Mutating a nanobody against a bacterial monooxygenase

The target is an antibiotic biosynthesis monooxygenase from Pseudomonadota: MLVEQSLLMVKPGMEEAFETAMQDDGLPLLRGLVGVQAVRFGRGVEHPDKFILLIEWASMDDHVAFTTTPQFAEFRRLLAPYTAGGSMEHFRMQ

The starting nanobody, numbered sequentially along its chain, is: QVQLVESGGGMVQPGGSLRLSCAASGFTISKYNLSWVRRAPGKGPEWVSTIMPKGDPIYYADSVKGRFTISRDNAKNTLYLQMNSLKPEDTALYYCARRNMSPFSPEDEDHWGQGTQVTVSS

The two are predicted to dock like this:
Amino acid sequence: MLVEQSLLMVKPGMEEAFETAMQDDGLPLLRGLVGVQAVRFGRGVEHPDKFILLIEWASMDDHVAFTTTPQFAEFRRLLAPYTAGGSMEHFRMQ
Amino acid sequence: QVQLVESGGGMVQPGGSLRLSCAASGFTISKYNLSWVRRAPGKGPEWVSTIMPKGDPIYYADSVKGRFTISRDNAKNTLYLQMNSLKPEDTALYYCARRNMSPFSPEDEDHWGQGTQVTVSS
């Protein structure tokens, strides 16, 4: 099972707006992608301006293919007003 | 400053082979994910293959697996695509690209070459 862990830093004061945008637009977009099997989204407890996105991909090929699609450009545009940075990496889960 | 220049395209009959090259300047290719992306007439971009830093791992679209081989020569700062068993469906403008695969990097602007035309026709 391949899991993407994405950590997102949100601009001060935009946390609730970001959460709403993700619930209304971002998560449905991700859940409809080829090769996405599950998506989980969470807000930081110690750092409420920090969010986590966990995506189960069927394969790394599917993730790489996503980065070349119009949906990736759309997702990038969705995030841009809210985010101040982030990180992304993939894990093979037992 | 960052520049990617593709070459090696041309016309070939079905079943033929071509080798594309992408000369990079302004950055060191060994530190970046590099991709081949193609655009057929009247269609949007279609991902073909990606090679990760240091040349491993390598990923292919299902439509080209077993026929295409991506490689890089870090000493020459050059990316390659060996295309075998070409089909009319492979006809497209082929681009090499340096793209951030993370959507959180809003733009260190993605970098694309101008492309090289591959035409497969009998």

All structures and effects described here are computed from models of the interface, not measured.

What happens when the nanobody's CDR3 loop gets glutamate in place of Ser102 and serine in place of Pro106? The starting design has no reliable pose to read contacts from. Predicted binding is improved, and the double mutant becomes the parent for the next trial. Glu102 rests against the target's Met88, while Ser106 grazes the target's Arg76. Replacing a rigid proline may help the loop settle, but either mutation could be responsible.

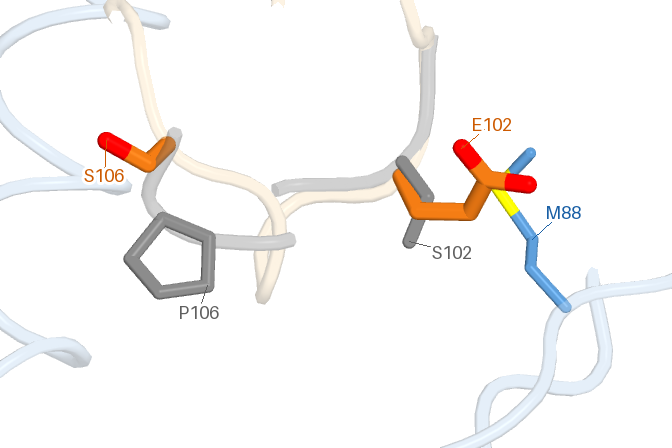
Glutamate in place of Ser102 and serine in place of Pro106, with old side chains gray, new ones orange and the target's Met88 blue. Each close-up shows one of several predicted models, with close polar atoms joined by dashes; the text goes by what most predictions agree on, which may be fewer bonds.

How does leucine fare in place of Glu102, against the target's Met88? Predicted binding is sharply reduced, with no dependable pose. Leucine would seem a natural partner for methionine, so the glutamate's charge or polarity may matter more than its packing.

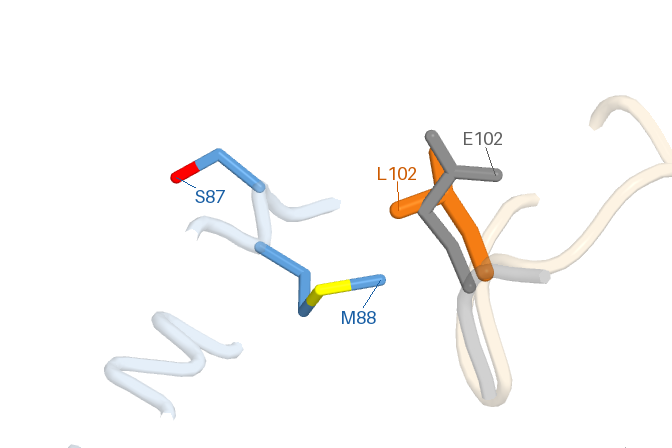
Leucine in place of Glu102, beside target Ser87 and Met88.

What about alanine in place of Tyr59 and valine in place of Pro103? The tyrosine, in CDR2, lies on the target's Met60, Asp61 and Val64, and the proline, in CDR3, on its Phe75 and Leu79. The pair is computed to be very unfavorable, and the nanobody cannot be placed with confidence. Two largely hydrophobic patches change at once, so either could explain the loss.

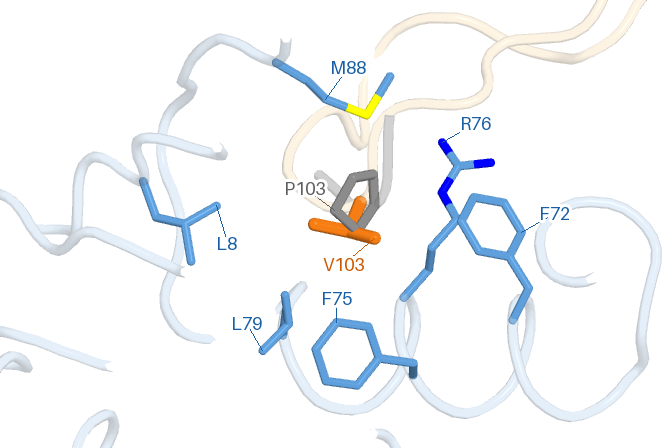
Valine in place of Pro103, among target Leu8, Phe72, Phe75, Arg76, Leu79 and Met88.

What comes of serine in place of Pro57 and tryptophan in place of Phe104? Pro57, in CDR2, makes no consistent contact, while Phe104, in CDR3, covers the target's strand residues Leu8, Gly85, Gly86 and Ser87. Predicted binding is improved, and both mutations join the parent. Trp104 keeps those partners and adds the target's Ser6 and Met88, as Glu102 eases off that methionine. The nanobody's Met101, Pro103 and Glu107 also gain contacts with target His63, Phe72 and Arg76, respectively. The larger ring plausibly fills the site better, though Ser57, still without a steady contact, could contribute indirectly.

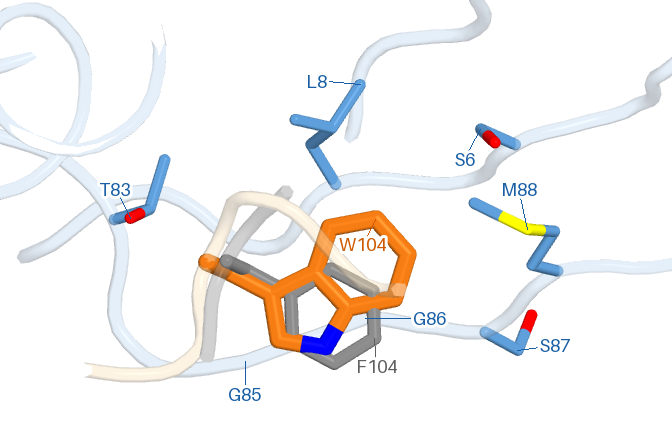
Tryptophan in place of Phe104, with target Ser6, Leu8, Thr83 and Gly85 through Met88.

What if serine returns in place of Glu102, and phenylalanine in place of Trp104? The glutamate now only brushes the target's Phe72, Arg76 and Met88, while the tryptophan spans its strands. Predicted binding is greatly reduced. Ser102 makes the same light contacts, but Phe104 misses the target's Ser6. The nanobody's Met101, Pro103 and Glu107 lose their recent gains, although its Asn100 adds a backbone hydrogen bond to target Arg76. Both the smaller ring and the lost charge may count.

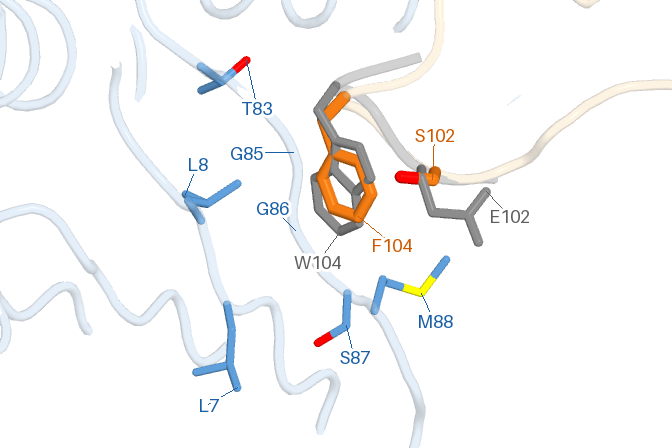
Phenylalanine in place of Trp104 and serine in place of Glu102, with target Leu7, Leu8, Thr83 and Gly85 through Met88.

What does glutamate do in place of Ser105, a CDR3 residue that hydrogen bonds to the target's Arg76 through both backbone and side chain? The mutation is computed to be unfavorable. Only the backbone bond survives, and no salt bridge appears. The small hydroxyl seems to fit a geometry that the acid cannot match.

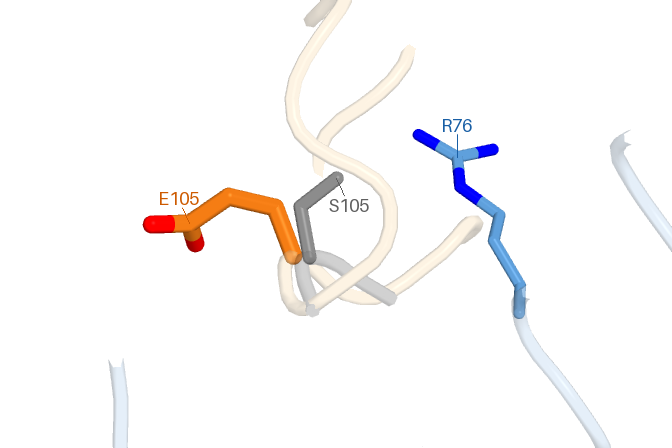
Glutamate in place of Ser105, beside target Arg76.

How does CDR3 respond to tyrosine in place of Arg99 and histidine in place of Trp104? Arg99 hydrogen bonds to the target's Thr67, lies against it and Thr68, and sits near the like charge of target Arg76. Trp104 covers the strands. Predicted binding is heavily reduced, leaving no trustworthy pose. The smaller, more polar histidine may cover the strands poorly, but its effect cannot be separated from the tyrosine's.

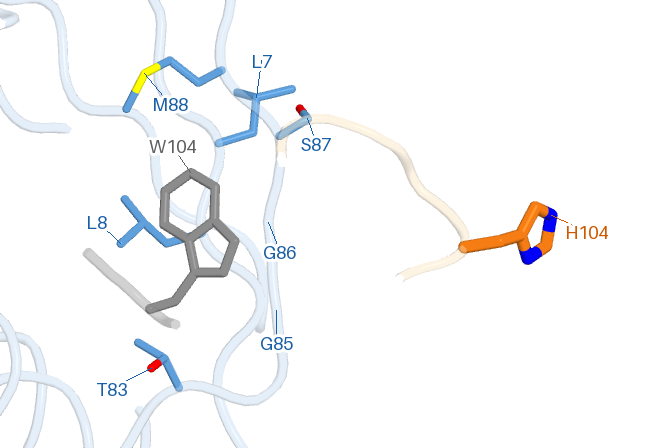
Histidine in place of Trp104, overlaid on the parent's pose, with target Leu7, Leu8, Thr83 and Gly85 through Met88.

And aspartate in place of Tyr59, with tyrosine in place of Ser105? In this parent Tyr59 touches the target's Met60 and Asp61, and Ser105 holds its Arg76. This trial is computed to be strongly unfavorable, and no clear pose emerges. An acid near target Asp61 could be repelled, and a bulky ring could crowd the arginine.

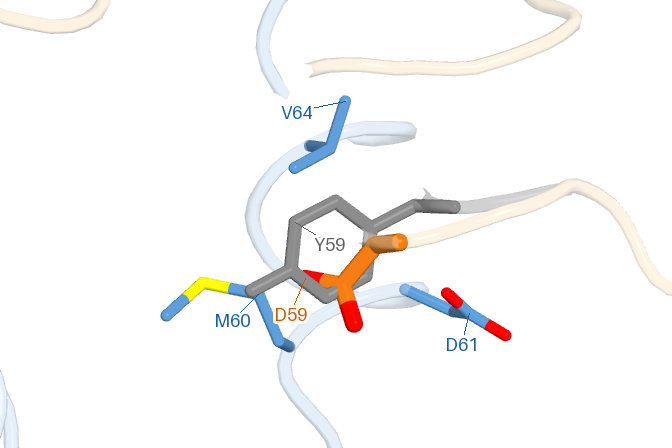
Aspartate in place of Tyr59, near target Met60, Asp61 and Val64.

What follows from valine in place of Thr50 and lysine in place of Met101? Thr50, in CDR2, meets the target's Val64, and Met101, in CDR3, lies along its helix at His63, Val64 and Thr67. Predicted binding is much reduced, and the pose becomes uncertain. Burying a charge where methionine sat is a likely cost, though valine may share the blame.

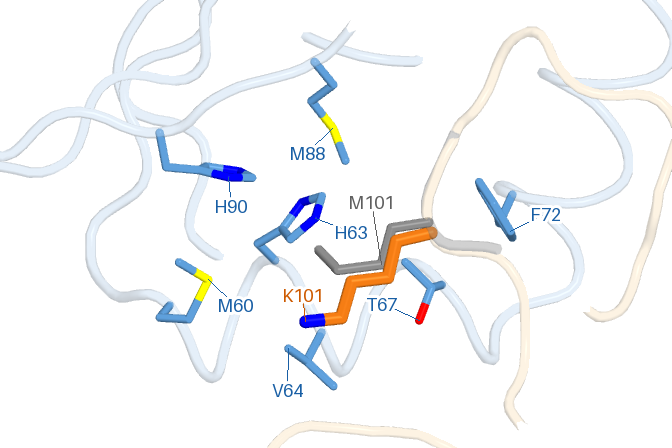
Lysine in place of Met101, among target Met60, His63, Val64, Thr67, Phe72, Met88 and His90.

What about leucine alone in place of Arg99, which bonds to the target's Thr67 and lies close to its Arg76? The mutation is computed to be favorable and is carried forward. Leu99 gives up the hydrogen bonds and only skims the target's Thr68, while the nanobody's Ser106 gains a backbone hydrogen bond to target Arg76. Relieving the repulsion between two arginines appears to be worth more than the lost contacts.

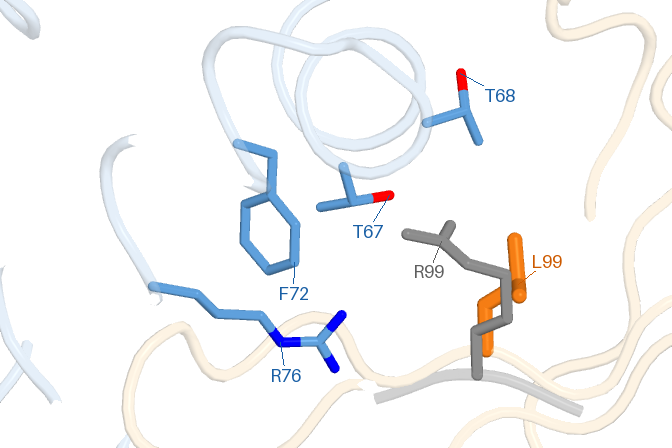
Leucine in place of Arg99, with target Thr67, Thr68, Phe72 and Arg76.

How does this parent take glycine in place of Leu99 and serine in place of Asp110? The leucine hardly reaches the target, while Asp110, also in CDR3, forms a salt bridge with target Arg76. Predicted binding is steeply reduced, with no settled pose. Serine cannot supply the opposing charge, and glycine may loosen the base of the loop.

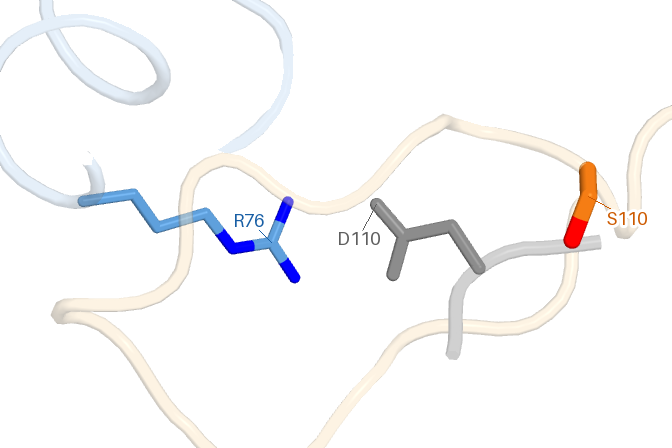
Serine in place of Asp110, overlaid on the parent's pose beside target Arg76.

What results from asparagine in place of Trp104 and glutamine in place of Glu107? These CDR3 residues lean on the target's strands and its Arg76, respectively. Together the mutations are computed to be highly unfavorable. Asn104 hydrogen bonds to the backbone of target Gly85 but loses the other strand contacts, and Gln107 shifts to target Ala73. The nanobody's Met101 and Pro103 lose some partners too. A new hydrogen bond apparently cannot make up for so much packing.

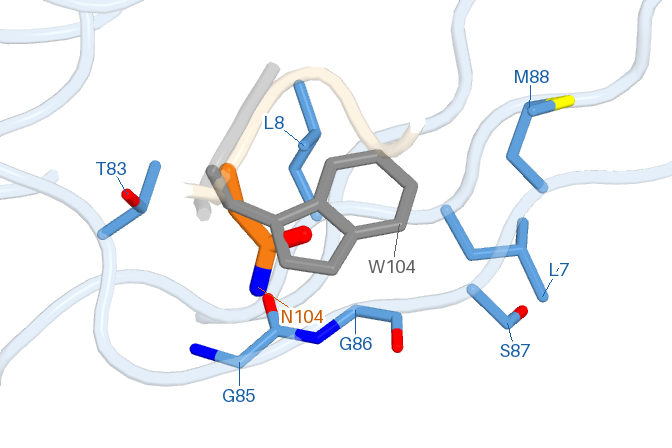
Asparagine in place of Trp104, with target Leu7, Leu8, Thr83 and Gly85 through Met88.

What happens with aspartate in place of Ser106 and glutamate in place of Asp110, both partners of the target's Arg76? Predicted binding is reduced by a wide margin. Glu110 keeps the salt bridge, but Asp106 loses the backbone hydrogen bond, and another disappears between the nanobody's Tyr60 and target Asp61. Fit around the arginine seems to matter more than extra negative charge.

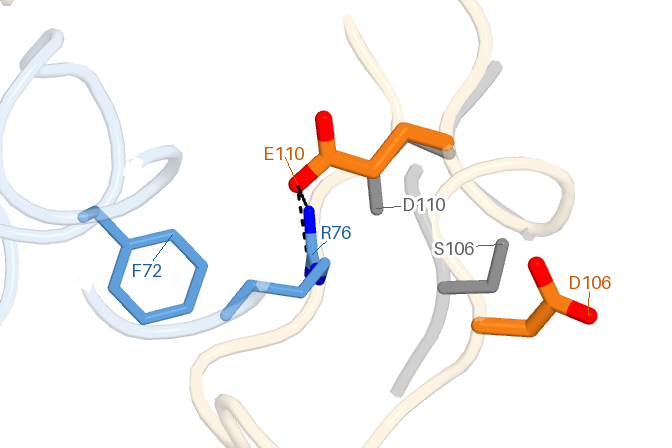
Glutamate in place of Asp110 and aspartate in place of Ser106, with target Phe72 and Arg76.

How about phenylalanine in place of Tyr59 and threonine in place of Ser106? Tyr59 covers the target's Met60, Asp61 and Val64, and Ser106 bonds to its Arg76. Here predicted binding is reduced. Phe59 keeps the same partners, but Thr106 loses the backbone bond. The nanobody's Trp104 also slips from target Ser6, and its Glu107 from target Arg76. Branched threonine may disturb the loop, though the missing tyrosine hydroxyl could matter too.

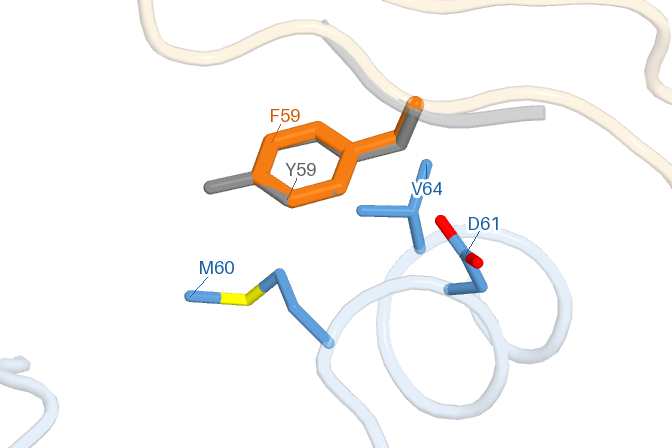
Phenylalanine in place of Tyr59, near target Met60, Asp61 and Val64.

What do leucine in place of Thr50 and glycine in place of Asn100 bring? Thr50 sits against the target's Val64, while Asn100, in CDR3, lightly touches its Thr67, Phe72 and Arg76. The combination is computed to be very unfavorable and yields no reliable pose. Leucine may be too large or glycine too flexible, but the contacts do not settle it.

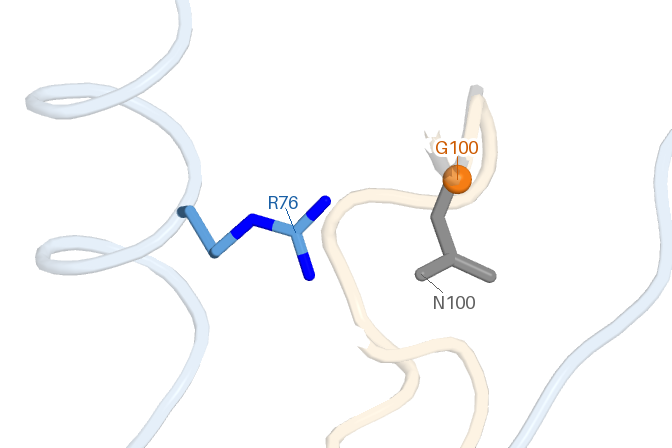
Glycine in place of Asn100, near target Arg76.

What if glutamate in place of Ser105 is paired with lysine in place of Asp110? Both old residues hold the target's Arg76, by hydrogen bonds and a salt bridge respectively. Predicted binding is severely reduced, and the pose is unresolved. Glutamate alone costs less in an earlier parent, suggesting that a positive charge facing the arginine adds to the damage.

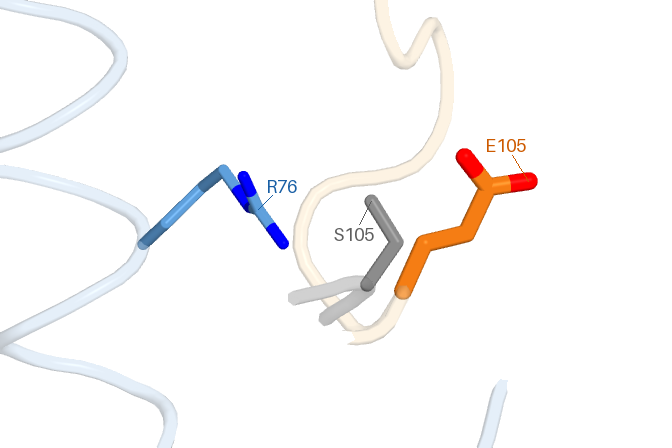
Glutamate in place of Ser105, with target Arg76.

How do leucine in place of Met101 and phenylalanine in place of Trp104 compare with the parent? The methionine lines the target's helix around Val64, and the tryptophan covers its strands. Predicted binding is strongly reduced, without a convincing pose. Both replacements are hydrophobic, so shape and reach probably matter at one or both sites.

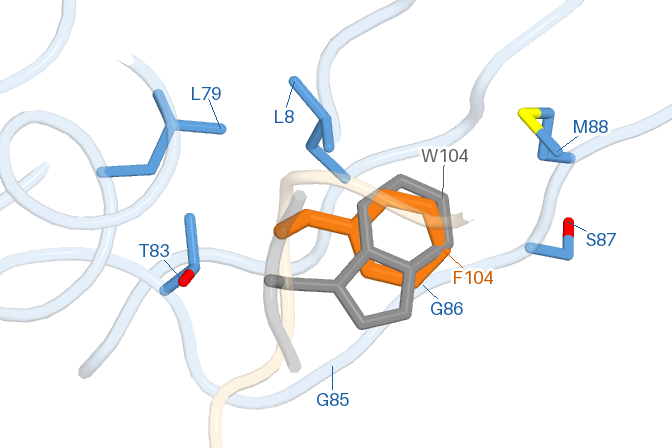
Phenylalanine in place of Trp104, with target Leu8, Leu79, Thr83 and Gly85 through Met88.

What does aspartate do in place of Ser105, whose backbone and hydroxyl both bond to the target's Arg76? It is computed to be strongly unfavorable. Like glutamate, it keeps only the backbone bond. The nanobody's Ser106 also loses its bond to that arginine, and its Met101 and Trp104 lose target His63 and Ser6, respectively. A misfit here seems to spread along the loop.

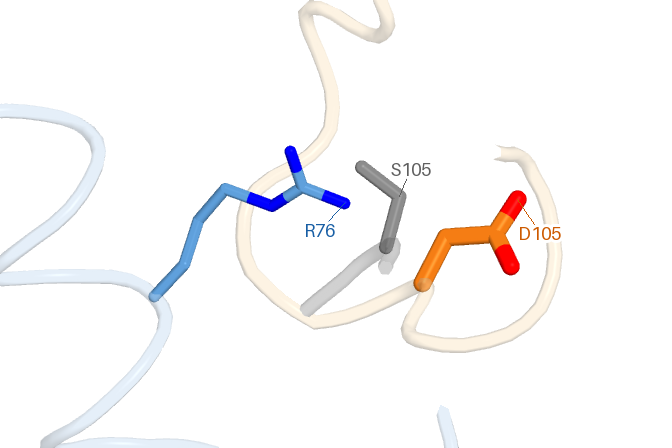
Aspartate in place of Ser105, beside target Arg76.

What comes of glycine in place of Trp104 and alanine in place of Ser105, which contact the target's strands and its Arg76? Predicted binding is greatly reduced. Gly104 merely grazes target Leu8, Leu79 and Thr83, and neither Ala105 nor its neighbor Ser106 bonds to the arginine. The nanobody's Pro103 also leaves target Phe72 and Leu79. Removing ring and hydroxyl together probably deprives the loop of its anchors.

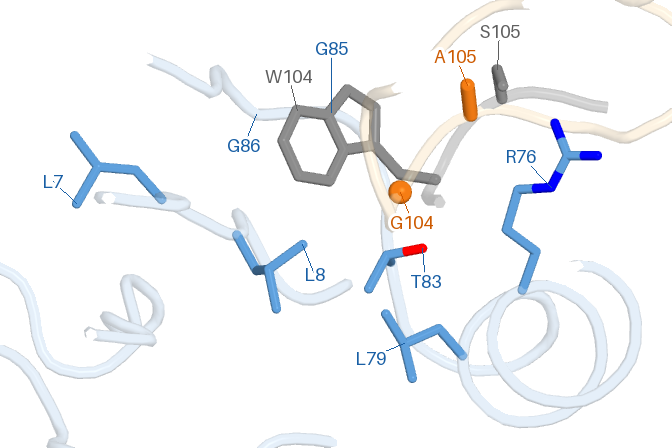
Glycine in place of Trp104 and alanine in place of Ser105, with target Leu7, Leu8, Arg76, Leu79, Thr83, Gly85 and Gly86.

The best design carries Ser57, Leu99, Glu102, Trp104 and Ser106. Its predicted binding is greatly improved over the start, and its interface is modelled with confidence. Its sequence is: QVQLVESGGGMVQPGGSLRLSCAASGFTISKYNLSWVRRAPGKGPEWVSTIMPKGDSIYYADSVKGRFTISRDNAKNTLYLQMNSLKPEDTALYYCARLNMEPWSSEDEDHWGQGTQVTVSS

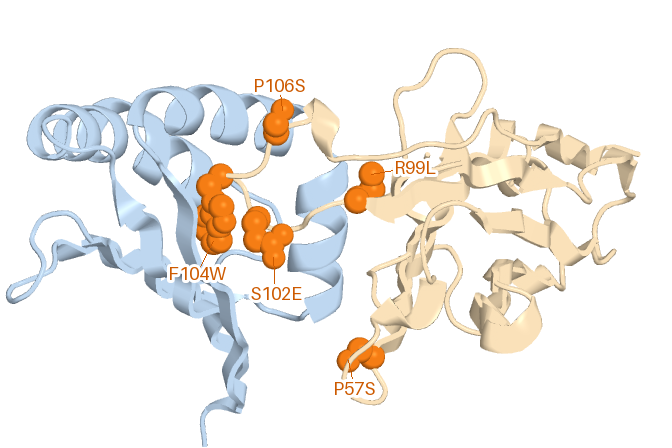
The final complex, with the target pale blue, the nanobody pale orange and side chains that differ from the start as orange spheres.

The predictions favor a binder whose CDR3 fits closely over the target's helices and strands. That means methionine at 101 along target His63, Val64 and Thr67, proline at 103 against target Phe72, Phe75 and Leu79, and a broad tryptophan at 104 across target Ser6, Leu8 and Gly85 through Met88. At 102, glutamate is preferred to leucine despite its light contact.

Around the target's Arg76, they favor a small serine at 105, a backbone hydrogen bond from Ser106, packing from Glu107 and a salt bridge from Asp110, with neutral leucine preferred to arginine at 99. Outside CDR3, the nanobody's Trp47, Thr50 and Tyr59 cover the helix around target Val64, while its Tyr60 backbone and Lys65 engage target Asp61. The framework residues among these are untested by mutation.

The models argue against acids at 105 and positive charge near the target's arginine. Smaller residues at 104, glycine at 99 or 100, and charges at 59 or 101 also look best avoided, though that evidence comes only from paired mutations.